The target was a 2OG-Fe(II) oxygenase from Bacteroidota, with this sequence: MTHLFEPLIDGILEKGYGVVDEFLTPDEVTYLRQRLHERHRAGEFREAGIGRAAEPNGQATVEKQIRGDEIVWLDLATATPEETAFLNRIQQFIDYLNQTCYLGLRDYELHYARYPVGTFYRRHLDRFRTDSKRRLSVITYLNDNWQPTDGGQLAVYVPQPGRGTADGTEQTVPIDPIGGRLVCFDSGLLEHEVLPATRDRLSITGWLRTA

The binder was a nanobody of 126 residues, which started as: QVQLVESGGGPVEAGGSLRLSCAASGRISDRYSFAWFRQAPGKEREFLSVLLWKSGRTSIADSVKGRFTMSRDPAKITVYLQMNGLKPEDTAVYYCAASPNIIFYPLRREDVYDDWGQGTQVTVSS

Modelled complex:
């Protein structure tokens, strides 16, 4: 597994984000995509909310003008064998990060995400002030035969060297949601957005968390 | 707070090598990161490398990759910058910096480091 984990860590340290292809094999992508579709047909998906923004005892609110994906959380206790294999690989990555980078990661939270055609997620950070436990964002794509003309890039906004200059000195990096690809980055530092696609965009998205 | 003292600078001929040292003292936790920066005359401070103290894992700036290597000695609480194939363009004051944070891309920025050494001059002659 180190052949997958080392490029991710090196990418974060050198560029601010890590990308690895074939984190999932083509067969694993196919099995997990099929499982996503089964759960969607079973009515298990919910429209995704945004932060706990409005209220002291707040609830996640759905704002389709900000994000348009639907999600269902993964739970190791009810996972299929294929889902369990994926969750165990993420746990191996957590263990590796703790051993080599001393990050103090404790657990994860991961969900399937489905973006229907033309939906998007506007520029944001994943870690809100009230959810300080999210350390690393992790996105694993489940799409088949993705073409550059399909759209749907993850646009990552990488600060360039310099102080307080997000507006004039950032680099925008588009990343295609190719099946089996994993992308990771610091949840509190890299703003990003999901651009609209001409087809459904499928992933497992989530966060590696501290205590 | 960590105190940092650089040493090992000086004059060197082009193509030569130097090893810089940065001795650290004070409270150093396992989550500390150490970095090397340099500042040439009339230029802004430039990131060179970062090292995660506990693991020894490093990351090197593209401009010096293949020529510069960062390392540590846990017993002496010291980090090093090995500089090979030196060029006149490497002439600068070299600084050691420390932060109690884990290294990510924003930690290549000088403003996230809490503690700095005084710097050591490296002068590369033709």
């Amino acid at each position: 597994m180190t052949h997958l984990f080392e490029p991710l860590i090196d990418g974060i340290l050198e560029k601010g984000y890590g990308v690895v292809d074939e984190f999932l094999t083509p067969d694993e992508v196919t099995y997990l995509r099929q499982r996503l579709h089964e759960r969607h047909r079973a009515g298990e998906f919910r429209e995704a909310g945004i932060g706990r923004a409005a209220e002291p005892n707040g609830q996640a609110t759905v704002e389709k003008q900000i994000r348009g994906d639907e999600i269902v959380w993964l739970d190791l206790a009810t996972a299929t064998p294929e889902e369990t294999a994926f969750l165990n690989r993420i746990q191996q990555f957590i263990d590796y990060l703790n051993q080599t980078c001393y990050l103090g990661l404790r657990d994860y939270e991961l969900h399937y995400a489905r973006y229907p055609v033309g939906t998007f997620y506007r520029r944001h950070l994943d870690r809100f002030r009230t959810d300080s436990k999210r350390r690393l964002s992790v996105i694993t794509y489940l799409n088949d035969n993705w073409q550059p003309t399909d759209g749907g890039q993850l646009a990552v906004y990488v600060p360039q060297p310099g102080r307080g200059t997000a507006d004039g000195t950032e680099q925008t990096v588009p990343i295609d949601p190719i099946g089996g690809r994993l992308v990771c980055f610091d949840s509190g530092l890299l703003e990003h957005e999901v651009l609209p696609a001409t087809r459904d965009r499928l992933s497992i998205t989530g966060w590696l968390r501290t205590a | 707070q960590v105190q940092l003292v650089e040493s090992g600078g000086g004059p060197v001929e082009a193509g030569g090598s130097l090893r810089l040292s940065c001795a650290a003292s004070g409270r150093i936790s396992d989550r500390y990161s150490f970095a090397w920066f340099r500042q040439a005359p009339g230029k802004e401070r430039e990131f060179l490398s970062v090292l995660l103290w506990k693991s020894g894992r490093t990351s090197i700036a593209d401009s010096v990759k293949g020529r510069f290597t960062m390392s540590r000695d846990p017993a002496k609480i010291t980090v090093y910058l090995q500089m090979n194939g030196l060029k006149p363009e490497d002439t600068a004051v070299y600084y050691c910096a420390a932060s109690p944070n884990i290294i990510f891309y924003p930690l290549r920025r000088e403003d996230v480091y809490d503690d700095w050494g005084q710097g050591t001059q490296v002068t590369v002659s033709s």

The site on the target combined a helix bearing acidic E6, D10 and E14 and hydrophobic I9, I12 and L13 with the stretch from T100 to L103 and nearby loop residues such as G16 and L189. Each trial made several substitutions in the best design so far, called the current lead. All structures and outcomes described here were predicted by computation, and none was measured in an experiment.

The first trial combined L52->P in CDR2 with R108->I in CDR3. L52 had rested on target C101, while R108 had hydrogen-bonded to the backbone of target L13 and lain against E14. Relative to the starting design, the pair made the nanobody a poorer predicted binder. The variant could not be placed reliably on the target. Isoleucine cannot donate a side-chain hydrogen bond, and proline may have distorted CDR2, so either could have been responsible.

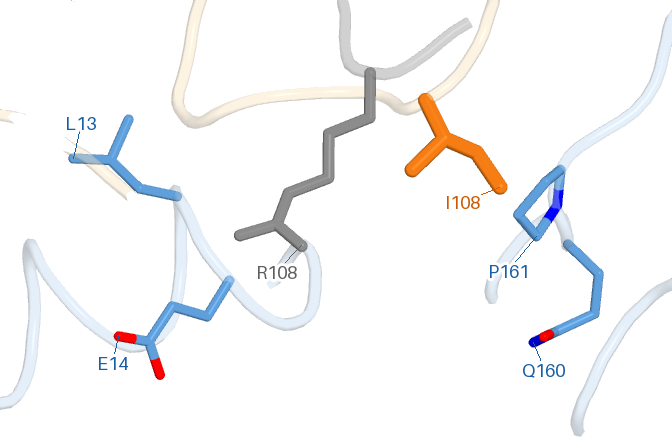
R108->I is overlaid on the earlier pose near target L13 and E14, with the old side chain in gray, the new one in orange and target residues in blue. In every panel, a dashed line is a polar contact in that particular model; the text counts only contacts that most of the models share.

Next came Y105->A and E110->A in CDR3. Y105 had covered target K15, G16, V158 and P159, hydrogen-bonding to the P159 backbone, whereas E110 had no lasting contact. Once these were introduced, the design became a tighter binder in the model and took over as the current lead. A105 only grazed target I12, G16 and L189, and several other contacts disappeared, including the hydrogen bond from binder R108. The contacts did not explain the gain, though the tyrosine may have crowded the site.

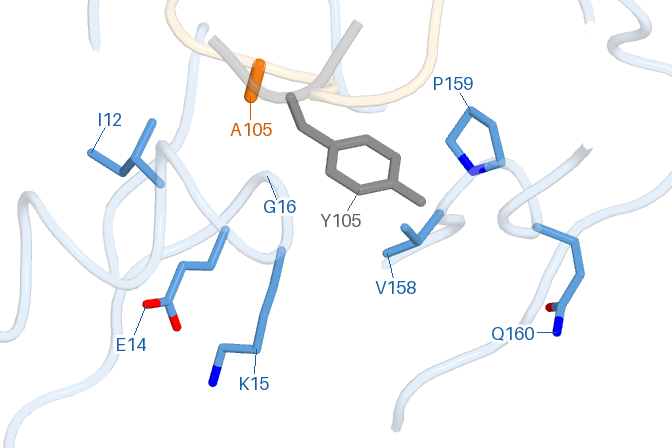
Y105->A is shown beside target I12, K15, G16, V158 and P159.

The third trial made R31->Y, F104->D and L107->I. R31 had hydrogen-bonded to the backbone of target L103, F104 had nestled among target I9, I12, L13, C101, L103 and L136, and L107 had no stable partner. Predicted affinity afterwards stood far below that of the current lead, and no dependable pose emerged. The likeliest cause was the charge at 104, since a carboxylate gives up its water reluctantly among hydrophobic neighbours.

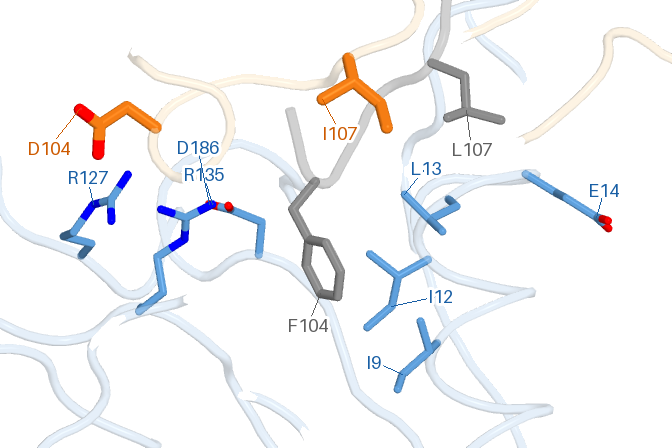
F104->D and L107->I are laid onto the earlier pose with target I9, I12, L13 and R135.

L52->R was then paired with I102->Y. L52 had contacted target C101, and I102 had touched target L103 while its backbone hydrogen-bonded to target R135. What the pair did, basically, was sharply reduce predicted binding. The model found no convincing arrangement, perhaps because both replacements brought bulk and polarity to a largely nonpolar surface.

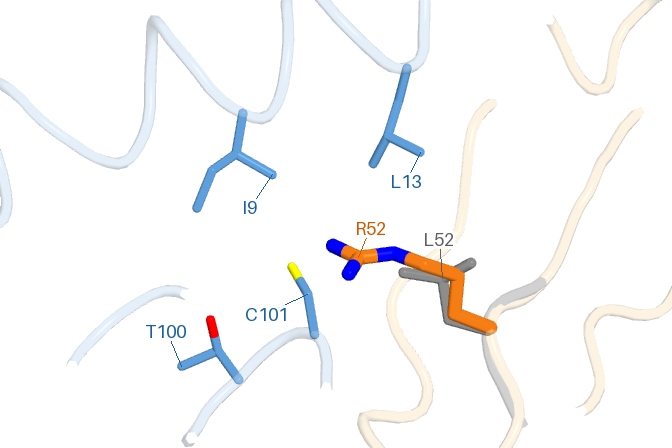
L52->R is superimposed on the earlier pose near target I9, L13, T100 and C101.

The fifth trial introduced K54->M, A105->Y and D111->T. K54 had leaned on target Y102, A105 had brushed target I12, G16 and L189, and D111 had no regular contact. Compared with the current lead, the result was a poorer binder by prediction. M54 still met target Y102, Y105 recovered its original contacts, and binder E44 reached target G164. The added contacts brought no net benefit, consistent with a preference for a small residue at 105.

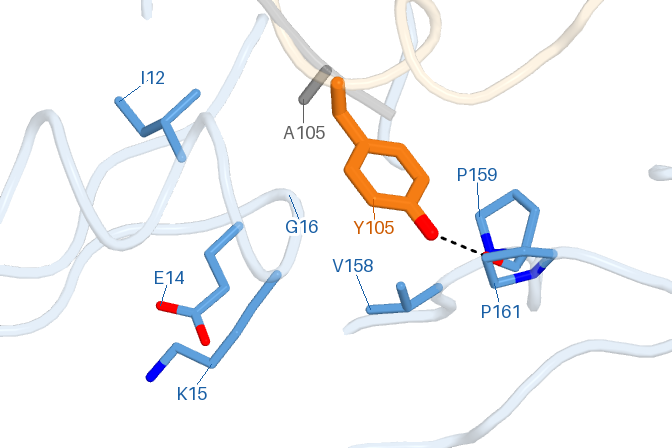
A105->Y is shown with target K15, G16, V158 and P159.

R57->Y, A105->H and A110->E followed. R57, in CDR2, had formed salt bridges with target E6 and D10 and lain across I9 and L13. A105 had touched the target only lightly, and A110 had no persistent contact. With these in place, the nanobody became a much weaker predicted binder, and its position was uncertain. Losing the charge pairing and enlarging residue 105 were both plausible causes.

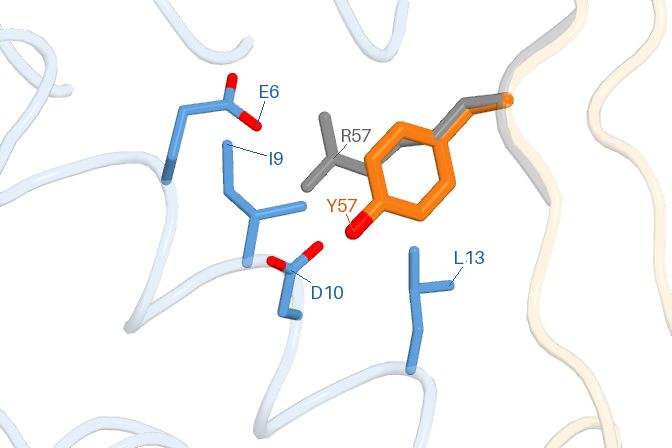
R57->Y is overlaid on the earlier pose beside target E6, I9, D10 and L13.

The seventh trial altered CDR3 with N101->D, F104->L and P106->L. Of the old residues, only F104 had engaged the target steadily, in the hydrophobic patch around I12 and L13. Computed affinity stood far above that of the current lead, and all three substitutions were carried forward. In a shifted pose, L104 sat against target I12, L13, C101 and L103, L106 reached target L189, and D101 remained unengaged. Binder S55 again rested on target T100, and R108 regained its hydrogen bond. The leucines may have allowed a better fit, although no single substitution could be credited.

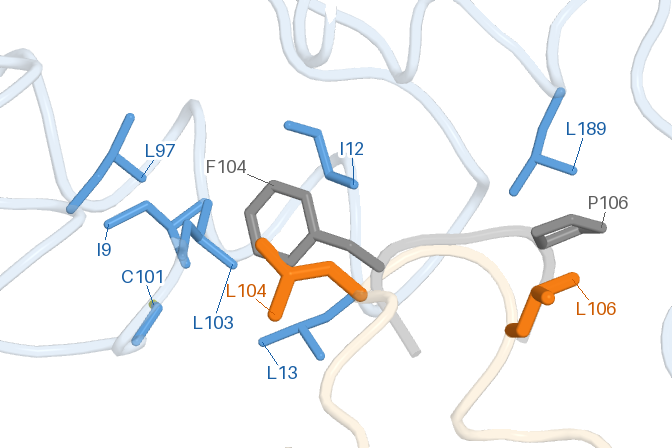
F104->L and P106->L are shown among target I12, L13, C101, L103 and L189.

A105->Y was next combined with R108->L. A105 had skimmed target I12 and L189, while R108 had bonded to the target L13 backbone and touched E14. In essence, the two greatly reduced modelled binding. Y105 spread over target G16, V158, P159, L189 and L190, L108 kept only the contact with target E14, and binder L104 parted from target C101. The ring may have displaced CDR3 just as the loop lost a polar anchor.

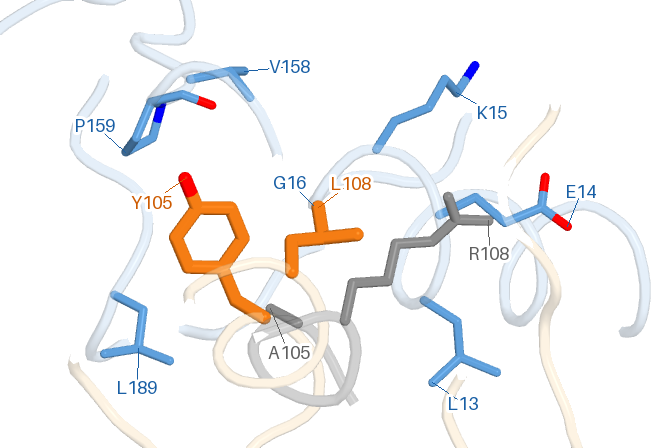
A105->Y and R108->L are shown with target L13, E14, G16, P159 and L189.

The ninth trial made R31->D in CDR1 and I103->P in CDR3. R31 had lain against target Y102, close to the like charge of target R135, and I103 had scarcely reached target D186 and L189. Relative to the current lead, these made a better predicted binder, and both were kept. D31 had no stable contact, P103 settled onto target L189, and framework E44 met target R163. Relief of charge repulsion and a stiffer CDR3 could each have contributed.

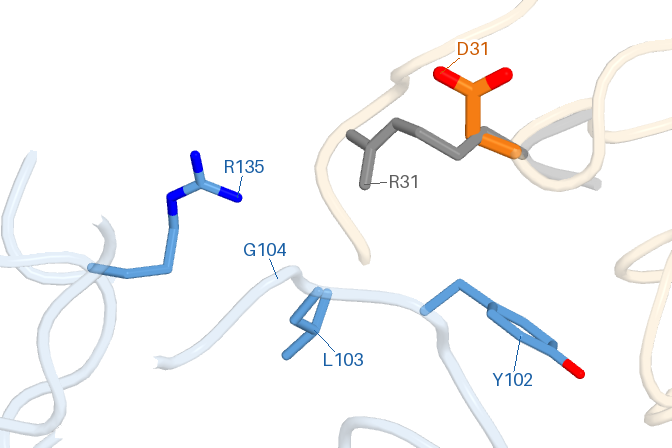
R31->D is shown near target Y102, L103, G104 and R135.

K54->R, R57->P and S59->A all fell in CDR2. K54 had contacted target Y102, R57 had paired with target E6 and D10 and touched I9, and S59 had grazed target L13 and E14. Once they were introduced, the design became a far weaker binder in the model, with no trustworthy pose. Proline at 57 was a natural suspect, as it removed the charge and constrained the backbone.

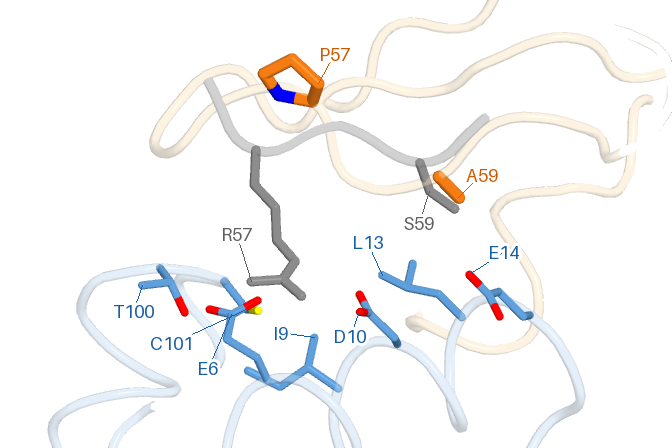
R57->P and S59->A are laid onto the earlier pose near target E6, D10, L13 and E14.

The eleventh trial paired P103->R with R108->M. P103 had rested on target L189, and R108 had engaged target E14 and the L13 backbone. Expected affinity fell far below that of the current lead. The pose moved, leaving R103 in faint contact with target R135, D186 and L189, and M108 against target E14 without the hydrogen bond. New hydrogen bonds from binder S59 and I60 to the target helix apparently did not compensate, and the positive charge near target R135 may have added a penalty.

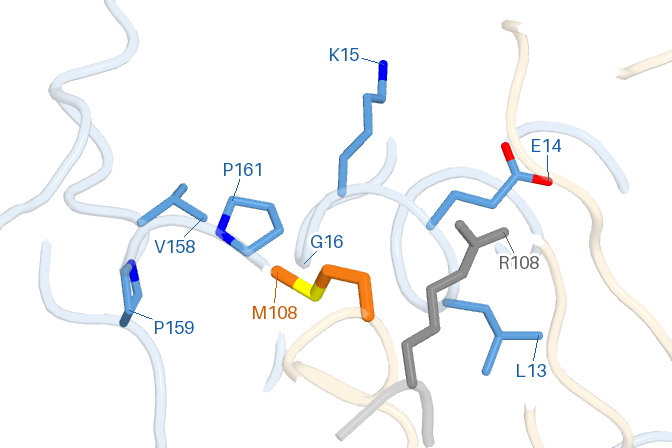
R108->M is shown beside target L13, E14, K15 and G16.

R57->N and L107->N came next. R57 had bridged to target E6 and D10 alongside I9, and L107 by now lay on target L13. Their basic effect was to cut predicted binding severely. No reliable complex was obtained, but asparagine was probably too short and neutral to replace the arginine, and too polar to replace the leucine.

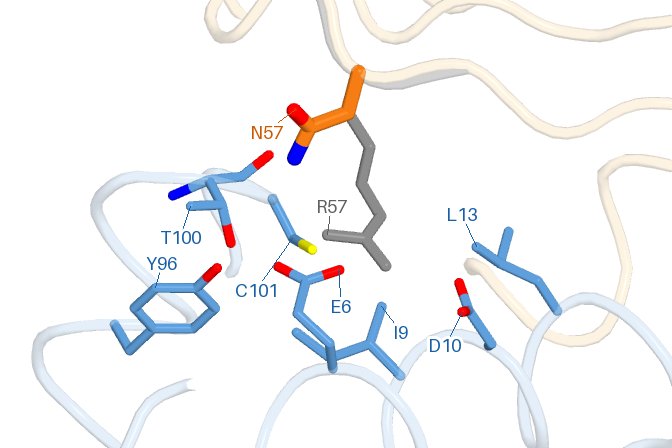
R57->N is superimposed on the earlier pose with target E6, I9, D10 and L13.

The thirteenth trial made P103->I, A105->V and R109->A. P103 had contacted target L189, A105 had brushed target I12, G16 and L189, and R109 had just reached target G164. Against the current lead, these made a much poorer predicted binder. I103 touched the target only loosely, V105 pressed on target G16, D186 and L189, and A109 had no steady partner. Binder E44 also lost target R163. Even valine may have been too large at 105, though removing the proline could have mattered as much.

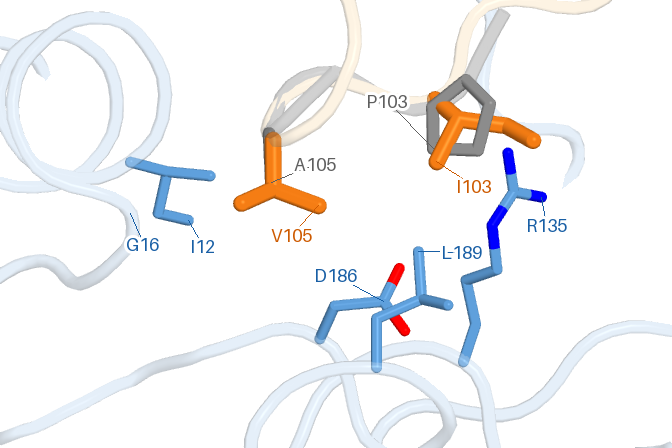
A105->V and P103->I are shown with target I12, G16, R135, D186 and L189.

S59->W, L104->D and R108->K were then tried together. S59 had skirted target L13 and E14, L104 had occupied the hydrophobic patch, and R108 had bonded to the target L13 backbone. With these changes, the nanobody became a far weaker predicted binder and could not be positioned with confidence. Aspartate at 104 again seemed the likeliest liability, although the bulky tryptophan and shorter lysine could not be cleared.

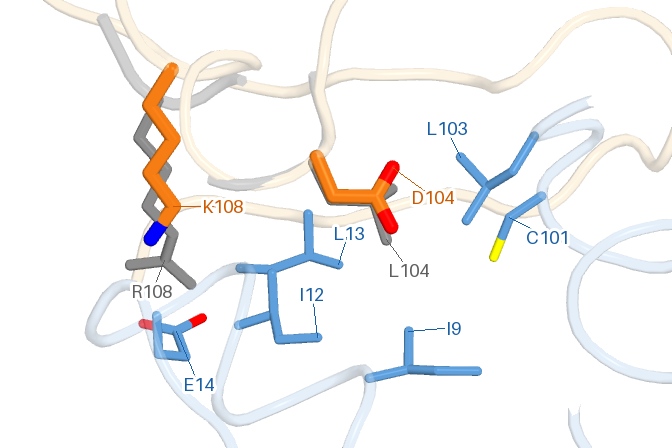
L104->D and R108->K are shown near target I12, L13, E14, C101 and L103.

The fifteenth trial combined S29->N with R57->Y. S29 had no lasting contact, while R57 had held target E6, I9 and D10. Modelled affinity afterwards stood far below that of the current lead. N29 stayed unengaged, and Y57 kept target I9 and hydrogen-bonded to D10, while binder D62 came near the like charge of target E14. This suggested that a neutral hydrogen bond was a poor replacement for the salt bridges.

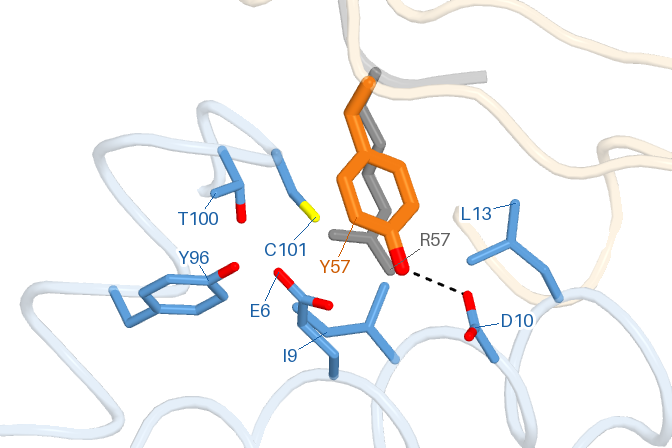
R57->Y is shown beside target E6, I9, D10 and L13.

L52->F and S55->D followed in CDR2. L52 had touched target C101, and S55 had sat against target T100, hydrogen-bonding to its backbone. What these did was reduce computed binding by a wide margin. F52 reached target L13 as well as C101, D55 stayed on target T100 without the hydrogen bond, and binder E44 left target R163. Losing the serine hydroxyl, or wedging in a larger ring, may have outweighed the added contact.

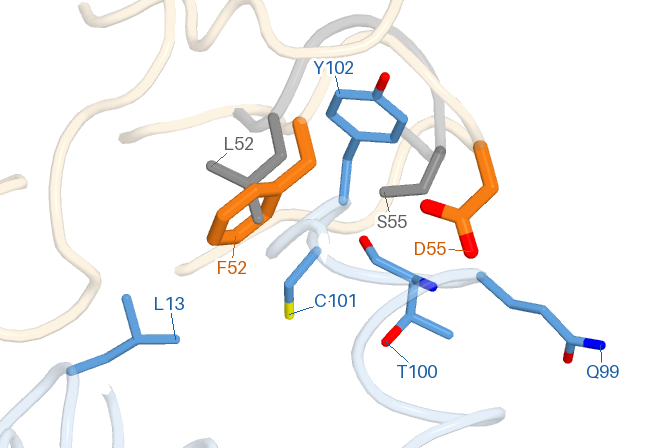
S55->D and L52->F are shown with target L13, T100, C101 and Y102.

The seventeenth trial introduced D30->W and L106->Y. D30 had lightly touched target Y102, and L106 had lain on target L189. Relative to the current lead, the pair made a far poorer binder by prediction. W30 rested on target Y102, Y106 kept target L189, and binder R108 gained a salt bridge with target E14. These contacts did not account for the loss.

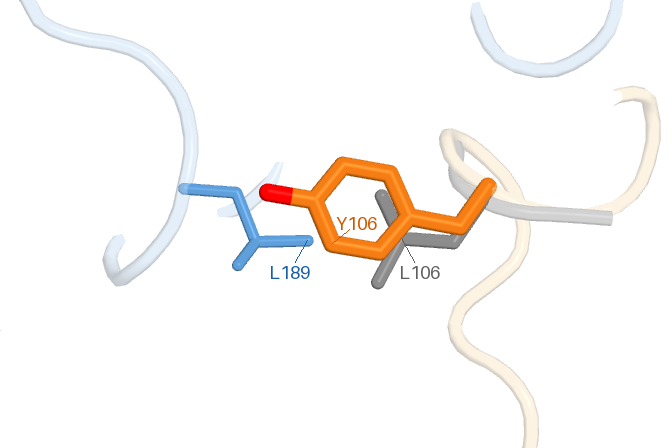
L106->Y is shown next to target L189.

K54->D was then paired with L104->N. K54 had leaned on target Y102, and L104 on target I12, L13, C101 and L103. Once both were introduced, the design became a much weaker predicted binder, without a well-defined pose. Even an uncharged polar group seemed ill suited to the hydrophobic patch, though the charge reversal at 54 may have shared the blame.

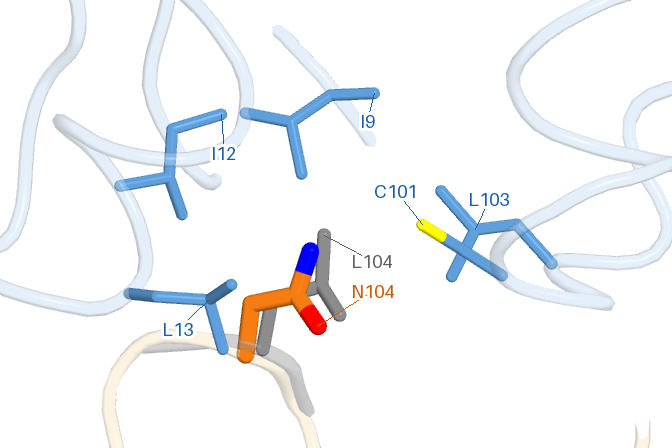
L104->N is overlaid on the earlier pose among target I9, I12, L13, C101 and L103.

The best design overall came from the ninth trial and carried R31->D, N101->D, I103->P, F104->L, Y105->A, P106->L and E110->A. It was predicted to bind far better than the starting nanobody, through a confidently modelled interface. Its sequence was: QVQLVESGGGPVEAGGSLRLSCAASGRISDDYSFAWFRQAPGKEREFLSVLLWKSGRTSIADSVKGRFTMSRDPAKITVYLQMNGLKPEDTAVYYCAASPDIPLALLRRADVYDDWGQGTQVTVSS

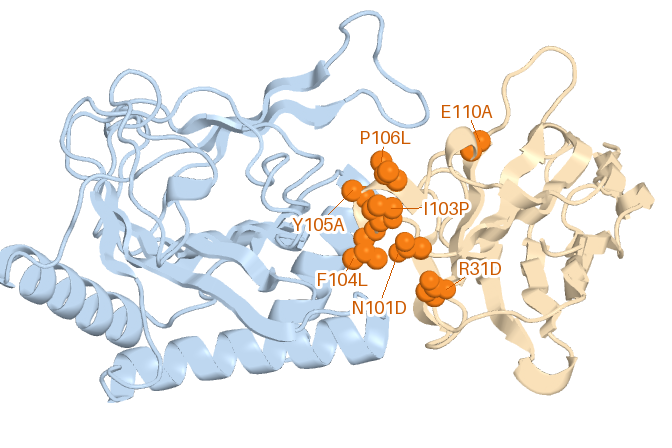
The whole final complex is shown with the target in pale blue, the binder in pale orange and the side chains that differ from the start as orange spheres.

Because substitutions always came in groups, the preferences at single positions remained inferences. In CDR3, the predictions favored a hydrophobic residue at 104, leucine in the best design, against target I12, L13, C101 and L103. Around it they favored proline at 103 and leucine at 106 on target L189, a small alanine at 105, and leucine at 107 on target L13.

Along the target's acidic helix, they favored binder R57 for salt bridges to E6 and D10, and binder R108 for a hydrogen bond to the L13 backbone, although one improved design did without that bond. Binder L52, K54 and S55 covered target C101, Y102 and T100 respectively, while framework K65 and E44, never varied, paired with target E14 and R163. The predictions argued against polar residues at binder position 104, anything larger than alanine at 105, replacing either arginine and, more tentatively, positive charge near target R135. Adding aromatic bulk often produced more contacts, but never accompanied better predicted binding.